The target is a xylose isomerase-like TIM barrel domain-containing protein from the FCB group.

Target sequence: MLQRERAALSKRDRGHKGSSRRPKQDSTVCERVGSPRVKLLYDIYHMQIMEGDVIRTIRENIRWIGHFHTAGNPGRNEIDQSQELNYSAICRAIAETGYKLYIGHEFRPKSDPIEALRRAFEICDQ

Starting minibinder sequence: MRRLQPRVARWDEDDGIFYPVMDDVVILFVDDDDDIDGLIEEVVERARELDRQGRSVIIVFRKFR

Predicted structure:
Amino acid sequence: MLQRERAALSKRDRGHKGSSRRPKQDSTVCERVGSPRVKLLYDIYHMQIMEGDVIRTIRENIRWIGHFHTAGNPGRNEIDQSQELNYSAICRAIAETGYKLYIGHEFRPKSDPIEALRRAFEICDQ
Amino acid sequence: MRRLQPRVARWDEDDGIFYPVMDDVVILFVDDDDDIDGLIEEVVERARELDRQGRSVIIVFRKFR
């Protein structure tokens, strides 16, 4: 069942457009709060596009990460052999850190959706 | 392997996309523009408030959605 709650910051505090944020500033929030209940999303698809160095970054920052999103690049499609990220290696690296939370899939399949998701699950089950 | 809908993914038939499901967490969406330092202070304050309430929080900067 879907059990999500959302909160949004005030729009008046977000007046300018067009800039993107560096991941190290994201971890500053977690460091300042200092609680295991407050974590970041690491979206592997977007982070590869913005800065790469995915496995090293995950290992160095795993203590601040509470959720991952996956998608194939380019195209935000399934995470199969037709896209450029090595998800089996990435997921193995995540598992080796002792990470016990979830990896979430967020992609637009080009093939049968159920089979695409099944394959994504198998690739990430390291 | 059984054919099952994974617990952390939801199929959106209208958009043709899978969305992750994150149960029992508050998601703080942050619209990170040029005033990011001011936003960081607000996010810290809000996250601390939620933490005091015993809530689990995932922080998502706008560029990741």
């Amino acid at each position: 069942m879907l059990q999500r709650e959302r909160a949004a910051l005030s729009k008046r505090d977000r007046g300018h457009k067009g800039s993107s944020r560096r991941p190290k500033q994201d971890s500053t929030v977690c460091e300042r709060v200092g609680s295991p209940r407050v974590k970041l999303l690491y979206d592997i698809y977007h982070m590869q596009i913005m800065e790469g160095d995915v496995i090293r970054t995950i290992r160095e920052n795993i203590r601040w990460i509470g959720h991952f999103h996956t998608a194939g690049n380019p195209g935000r499609n399934e995470i199969d052999q037709s896209q450029e990220l090595n998800y089996s290696a990435i997921c193995r690296a995540i598992a080796e850190t002792g990470y016990k939370l979830y990896i979430g899939h967020e992609f637009r399949p080009k093939s049968d959706p159920i089979e695409a998701l099944r394959r994504a699950f198998e690739i990430c089950d390291q | 392997m059984r054919r099952l809908q994974p617990r952390v993914a939801r199929w959106d038939e209208d958009d043709g996309i899978f969305y992750p499901v994150m149960d029992d967490v508050v998601i703080l969406f942050v619209d990170d523009d040029d005033d990011i330092d001011g936003l960081i202070e607000e996010v810290v304050e809000r996250a601390r408030e939620l933490d005091r309430q015993g809530r689990s929080v995932i922080i998502v900067f706008r560029k990741f959605r």

All structures and binding changes described here were computed, and none was measured in the lab.

With Tyr19Lys + Asp24Leu + Arg55Tyr in the binder, the modelled complex seemed far more loosely bound than the starting design, which remained the incumbent. Originally, strand residue Tyr19 lay against target Glu106, while in the loops Asp24 grazed target Gln3 and Arg55 formed a salt bridge with target Glu5. The candidate had no reliable placement, so its new contacts could not be read.

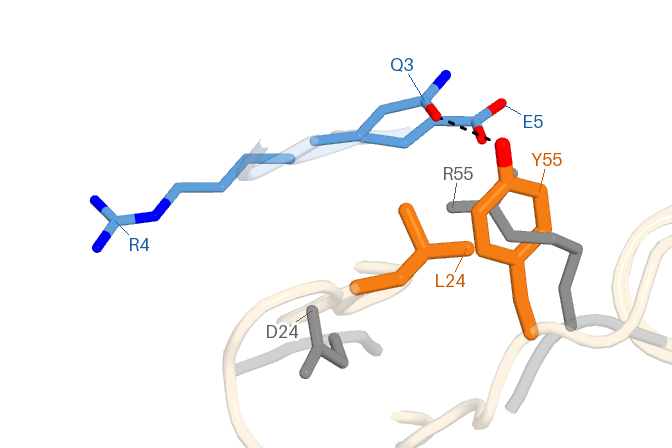
Arg55Tyr and Asp24Leu near target Gln3, Arg4 and Glu5, with old side chains gray, new ones orange and target residues blue. The close-ups each come from a single predicted structure, whose polar contacts are dashed; the text counts only contacts that most of the models share.

The sequence containing Val25Leu + Asp34Ser + Phe61Leu was predicted to bind much more loosely. Loop residues Val25 and Asp34 had been marginal to the interface, whereas strand residue Phe61 rested against target Asp26. Losing the aromatic ring may have mattered, but the uncertain docking and simultaneous substitutions left the cause open.

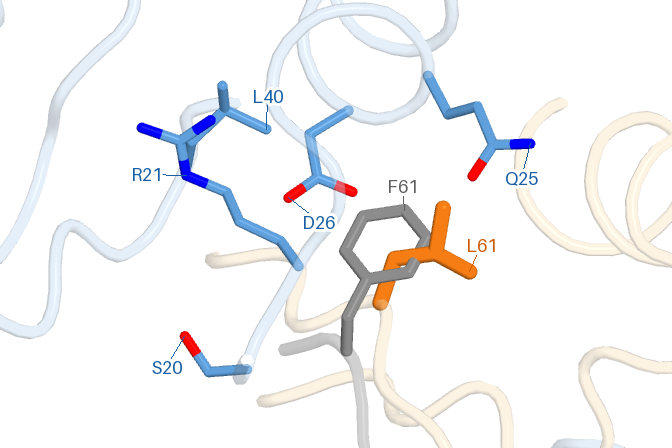
Phe61Leu with target Ser20, Arg21, Gln25, Asp26 and Leu40.

Given Arg3His, the candidate was expected roughly to equal the incumbent in binding, and it was not kept. Loop residue Arg3 had no consistent partner, and histidine only brushed target Tyr102, which suggested that the position contributed little. The salt bridge from binder Arg55 to target Glu5 also disappeared, at no evident cost.

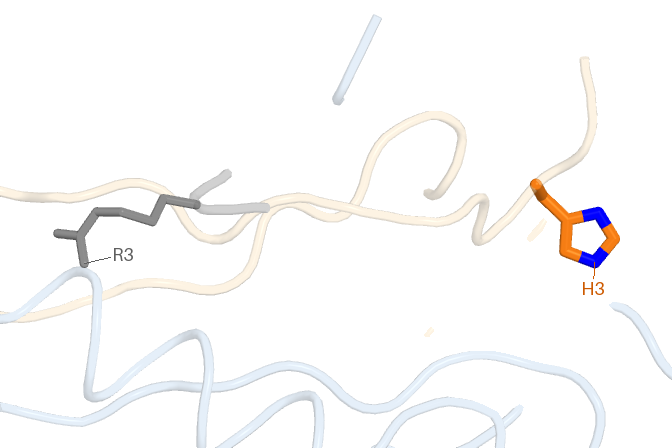
Arg3His, with the old binder overlaid on the new pose and no target residue near enough to draw.

One would expect the Gly54Asp candidate to bind more weakly than the incumbent. Gly54 sat in a loop at the fringe of target Arg37. Although aspartate might have paired with that arginine, no dependable binding arrangement emerged. Glycine allows backbone angles that other residues resist, and the loop may have needed that freedom.

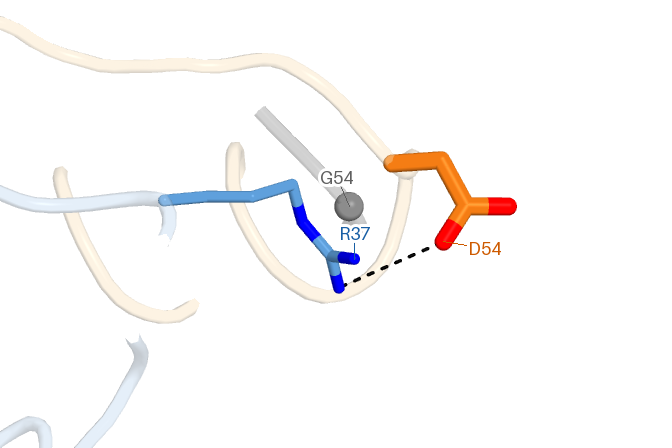
Gly54Asp beside target Arg37.

Predicted affinity following Arg55Tyr alone turned out far lower. Tyrosine removed the loop's positive charge opposite target Glu5, and the binder again lacked a credible position. This substitution was therefore enough to account for the first candidate's result. The lost salt bridge was an incomplete explanation, however, since Arg3His had shed it harmlessly. The aromatic ring may simply have suited this loop poorly.

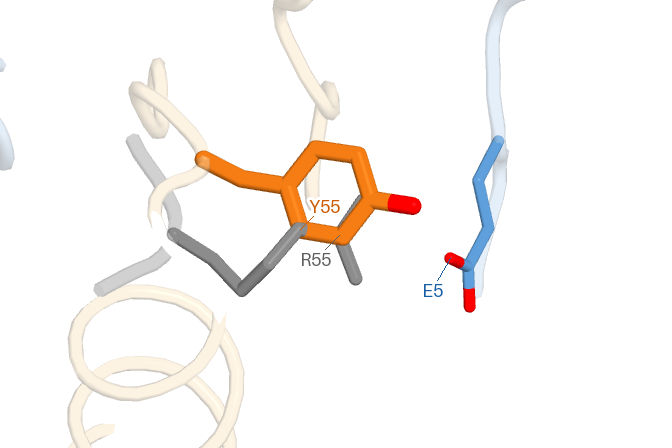
Arg55Tyr beside target Glu5.

Once Ile17Met was made, the modelled interaction was strengthened, and this candidate became the incumbent. In the binder's second strand, isoleucine had contacted target Phe107 and Arg108. Methionine kept both and also reached target Arg76 and Glu106, probably because its longer, unbranched chain could lie along their nonpolar portions. Nearby, binder Pro20 gained target His105. The gain came despite binder Arg55 again losing its salt bridge.

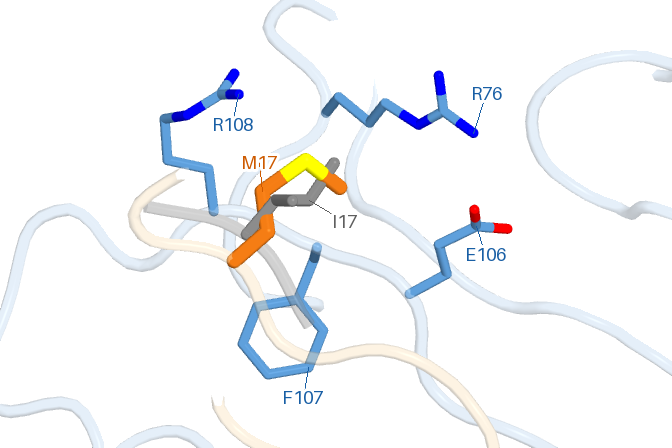
Ile17Met among target Arg76, Glu106, Phe107 and Arg108.

With Pro20Lys, the predicted complex seemed far more loosely bound. Pro20, in the same strand, had nestled against target His69, Gly104, His105 and Glu106. Lysine found no lasting partner, the binder shifted, and its Trp11 left target Pro109 and Pro113. A compact, rigid ring apparently fitted this surface much better than a long charged chain.

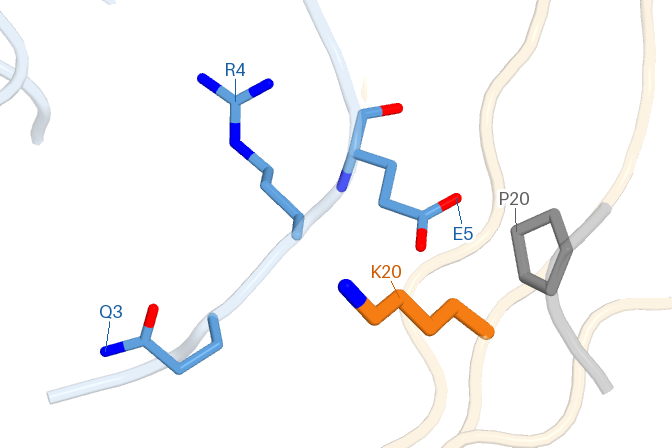
Pro20Lys with target Gln3, Arg4 and Glu5, the old binder overlaid on the new pose.

The sequence containing Glu42Ile bound about as tightly as the incumbent in the prediction, and was set aside. Both side chains at this helix position touched target Leu9. Isoleucine was the more natural partner for leucine, but it reached nothing new, and contacts gained elsewhere came with others lost.

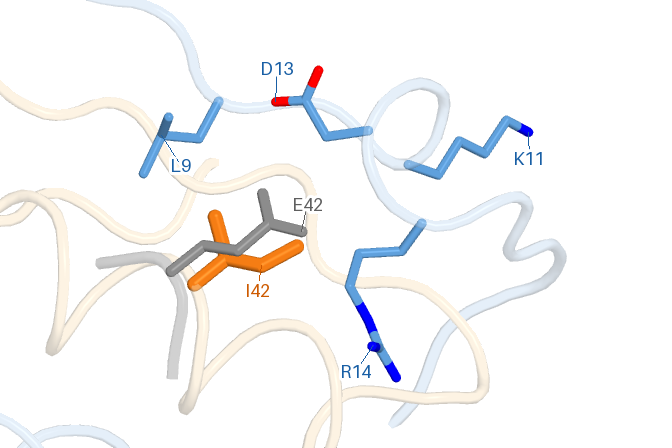
Glu42Ile near target Leu9, Lys11, Asp13 and Arg14.

Given Ser56Asp + Val60Glu + Lys63Ala, the candidate was expected to surpass the incumbent by a wide margin, and all three substitutions were carried forward. Loop position 56 still only skimmed target Arg37, and strand position 60 still met target Leu41. In the terminal loop, Lys63 had contacted target Ser20, Arg21 and Met50, whereas alanine settled against target His46.

At the binder's other end, Gln5 gained backbone hydrogen bonding with target Ile103, and Arg7 hydrogen-bonded to target His67. The added negative charge may have complemented an arginine-rich target, or the binder may have seated better overall. No substitution could be credited individually.

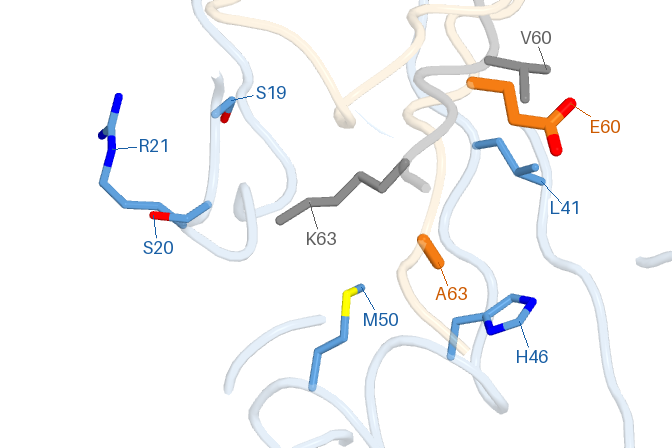
Lys63Ala and Val60Glu with target Ser19, Ser20, Arg21, Leu41, His46 and Met50.

One would expect the Phe18Asn + Asp24His + Ala47Leu candidate to bind far more weakly than the new incumbent. Strand residue Phe18 had paired its backbone with target Phe107 and filled a nonpolar patch formed by that residue, Pro109, Pro113 and Leu117. In the displaced binder, asparagine hydrogen-bonded to target His67 and His69 instead. Loop residue His24 picked up target Gln3, and helix residue Leu47 added target Val33 to its Val38 contact. Leaving the nonpolar patch was the likeliest cause, though it was not tested alone.

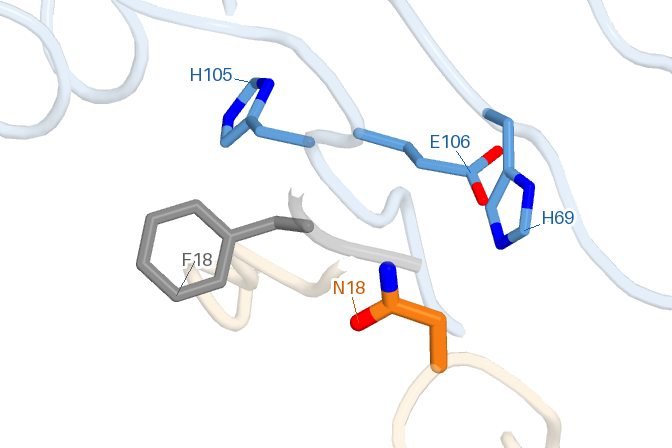
Phe18Asn with target His69, His105 and Glu106, the old binder overlaid on the new pose.

Computed affinity following Ile36Phe turned out essentially unchanged, and the incumbent stayed. This helix residue had only glanced off target Pro23, and phenylalanine made no persistent contact. Extra hydrophobic area presumably offered little without a target surface to bury it against.

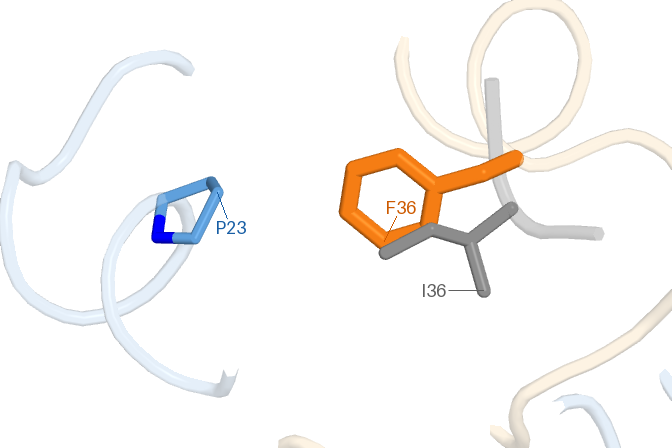
Ile36Phe near target Pro23.

Once Arg7Ala + Asp34Glu + Phe64Ala were made, all in loops, the predicted interaction was undermined. Alanine at position 7 retained backbone bonding with target Ile103 but lost arginine's hydrogen bond to target His67 and its contacts with Tyr102 and Gly104. Glu34 gave up the salt bridge that aspartate had made with target Arg14, while position 64 remained peripheral. Either loss could have contributed.

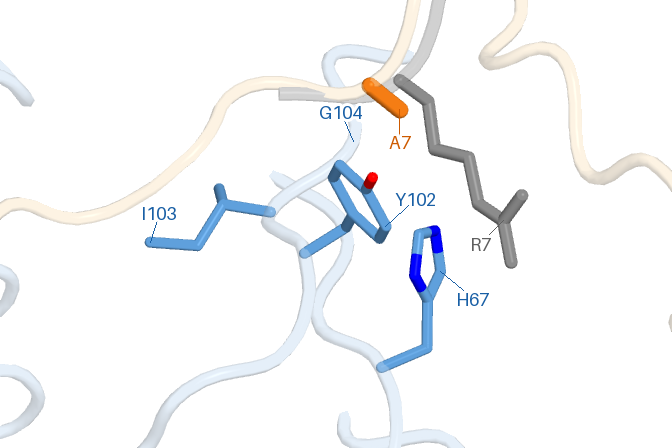
Arg7Ala with target His67, Tyr102, Ile103 and Gly104.

With Leu28Tyr, the modelled complex seemed more loosely bound. Leucine in the third strand had scarcely met target Ala7. Tyrosine lay along target Arg4, Glu5 and Arg6 and formed backbone hydrogen bonds with Glu5 and Ala7. Meanwhile, binder Ile40 lost target Val29 and binder Ile58 lost target His67. A closer grip on the target's N-terminal segment may have come at the expense of more useful packing.

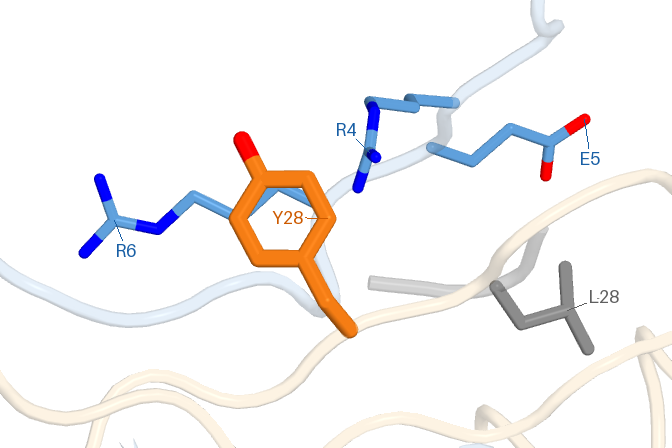
Leu28Tyr with target Arg4, Glu5 and Arg6, the old binder overlaid on the new pose.

The sequence containing Val25Asn + Val44Trp + Phe64Leu was predicted to bind far more loosely. Loop positions 25 and 64 had little or no contact before or after. In the helix, Val44 had fitted against target Val29 and Arg32, but tryptophan kept only Arg32, and binder Arg48 lost its hydrogen bond to that residue's backbone. The bulky ring plausibly pushed the two helices apart, although its effect was not isolated.

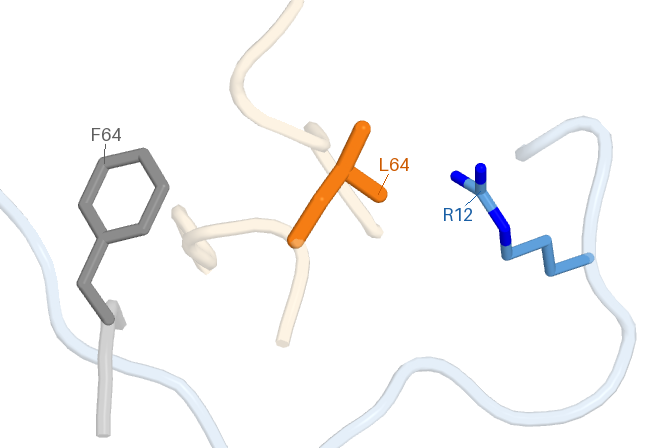
Phe64Leu with target Arg12, the old binder overlaid on the new pose.

Given Arg7Tyr, the candidate was expected to fall far short of the incumbent in binding. Tyrosine lay against target Ile103, His105, Phe121 and Cys124, hydrogen-bonding to the Cys124 backbone. It abandoned both target His67 and the backbone pairing with Ile103, and binder Leu4 lost target Cys91 and Ile94. The ring seemed to have pulled the binder's N-terminal loop out of place, whereas alanine had at least preserved the pairing.

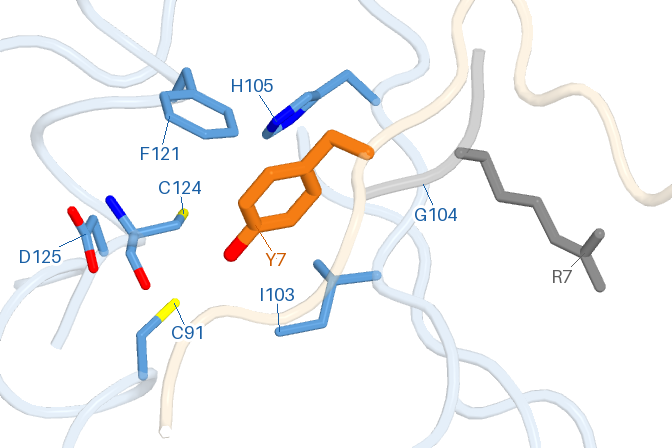
Arg7Tyr with target Cys91, Ile103, Gly104, His105, Phe121, Cys124 and Asp125.

One would expect the Arg7Ala + Met17Leu + Gly54Glu candidate to bind more weakly than the incumbent. Ala7 again kept only its backbone link to target Ile103. Leu17 retained target Arg108 but lost Arg76, Glu106 and Phe107, while Glu54 leaned on target Arg37. The result agreed with earlier preferences at all three positions without separating their contributions.

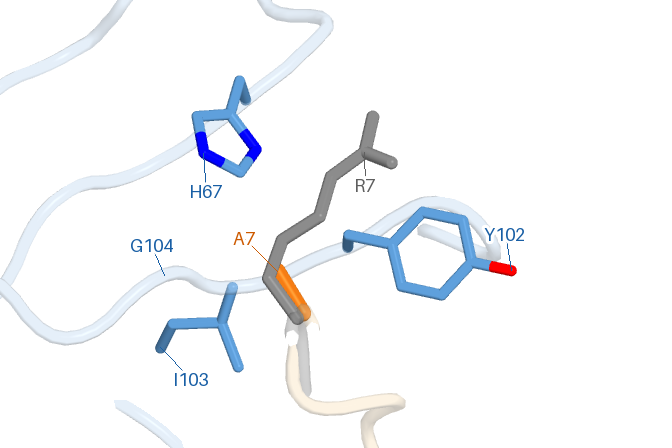
Arg7Ala beside target His67, Tyr102, Ile103 and Gly104.

Predicted affinity following Ile58Leu turned out higher, and this candidate became the incumbent. In the fourth strand, both isomers contacted target Lys39, Leu41, Gly66 and His67, so the partners alone did not explain the gain. Moving the side chain's branch outward may have eased the fit. Elsewhere, binder Gln5 gained backbone bonding with target Leu101, Met22 reached target His69 and Ile27 reached target Leu41, though binder Asp34 lost its salt bridge to target Arg14.

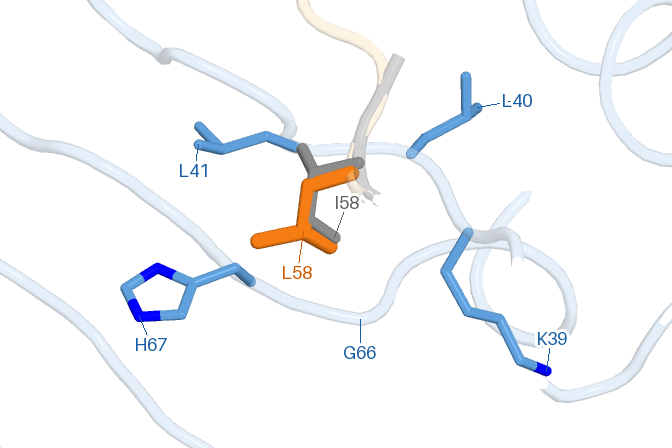
Ile58Leu among target Lys39, Leu40, Leu41, Gly66 and His67.

This last incumbent was the best design overall, carrying Ile17Met + Ser56Asp + Ile58Leu + Val60Glu + Lys63Ala. It was predicted to bind far better than the starting design, with a confidently modelled interface.

Final sequence: MRRLQPRVARWDEDDGMFYPVMDDVVILFVDDDDDIDGLIEEVVERARELDRQGRDVLIEFRAFR

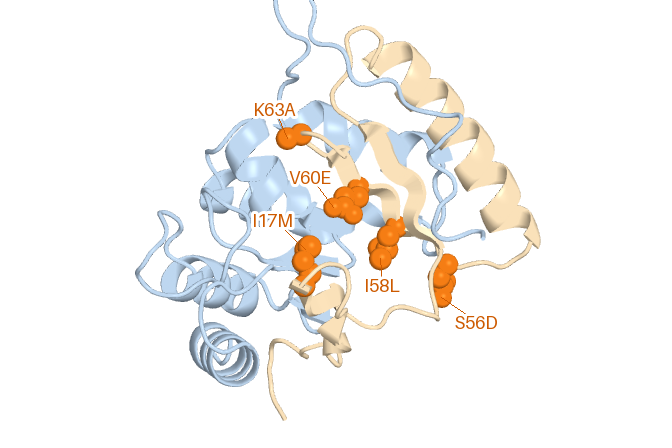
The final complex, with the target pale blue, the binder pale orange and side chains that differ from the start as orange spheres.

The predictions favored a binder that paired its backbone with the target and added closely fitting side chains. Binder Gln5 and Arg7 paired with the target strand around Ile103, Phe18 with target Phe107, and Val57 and Ile59 with the target stretch from Arg37 to Leu41. Single substitutions supported a long hydrogen-bonding arginine at binder position 7, flexible methionine at 17, compact proline at 20 and leucine at 58. Combined substitutions suggested, less firmly, an aromatic ring at 18 for the target's nonpolar patch and a small hydrophobic residue at 44 against target Val29. Asp56, Glu60 and Ala63 were favored as a set, even though Glu60 ended near the like charges of target Asp43 and Glu106.

The predictions disfavored tyrosine at binder positions 7, 28 and 55, lysine at 20, and an acidic replacement for Gly54, while the changes tried at 3, 36 and 42 made little difference. New local contacts generally did not help when they displaced the backbone pairing and nonpolar packing already in place.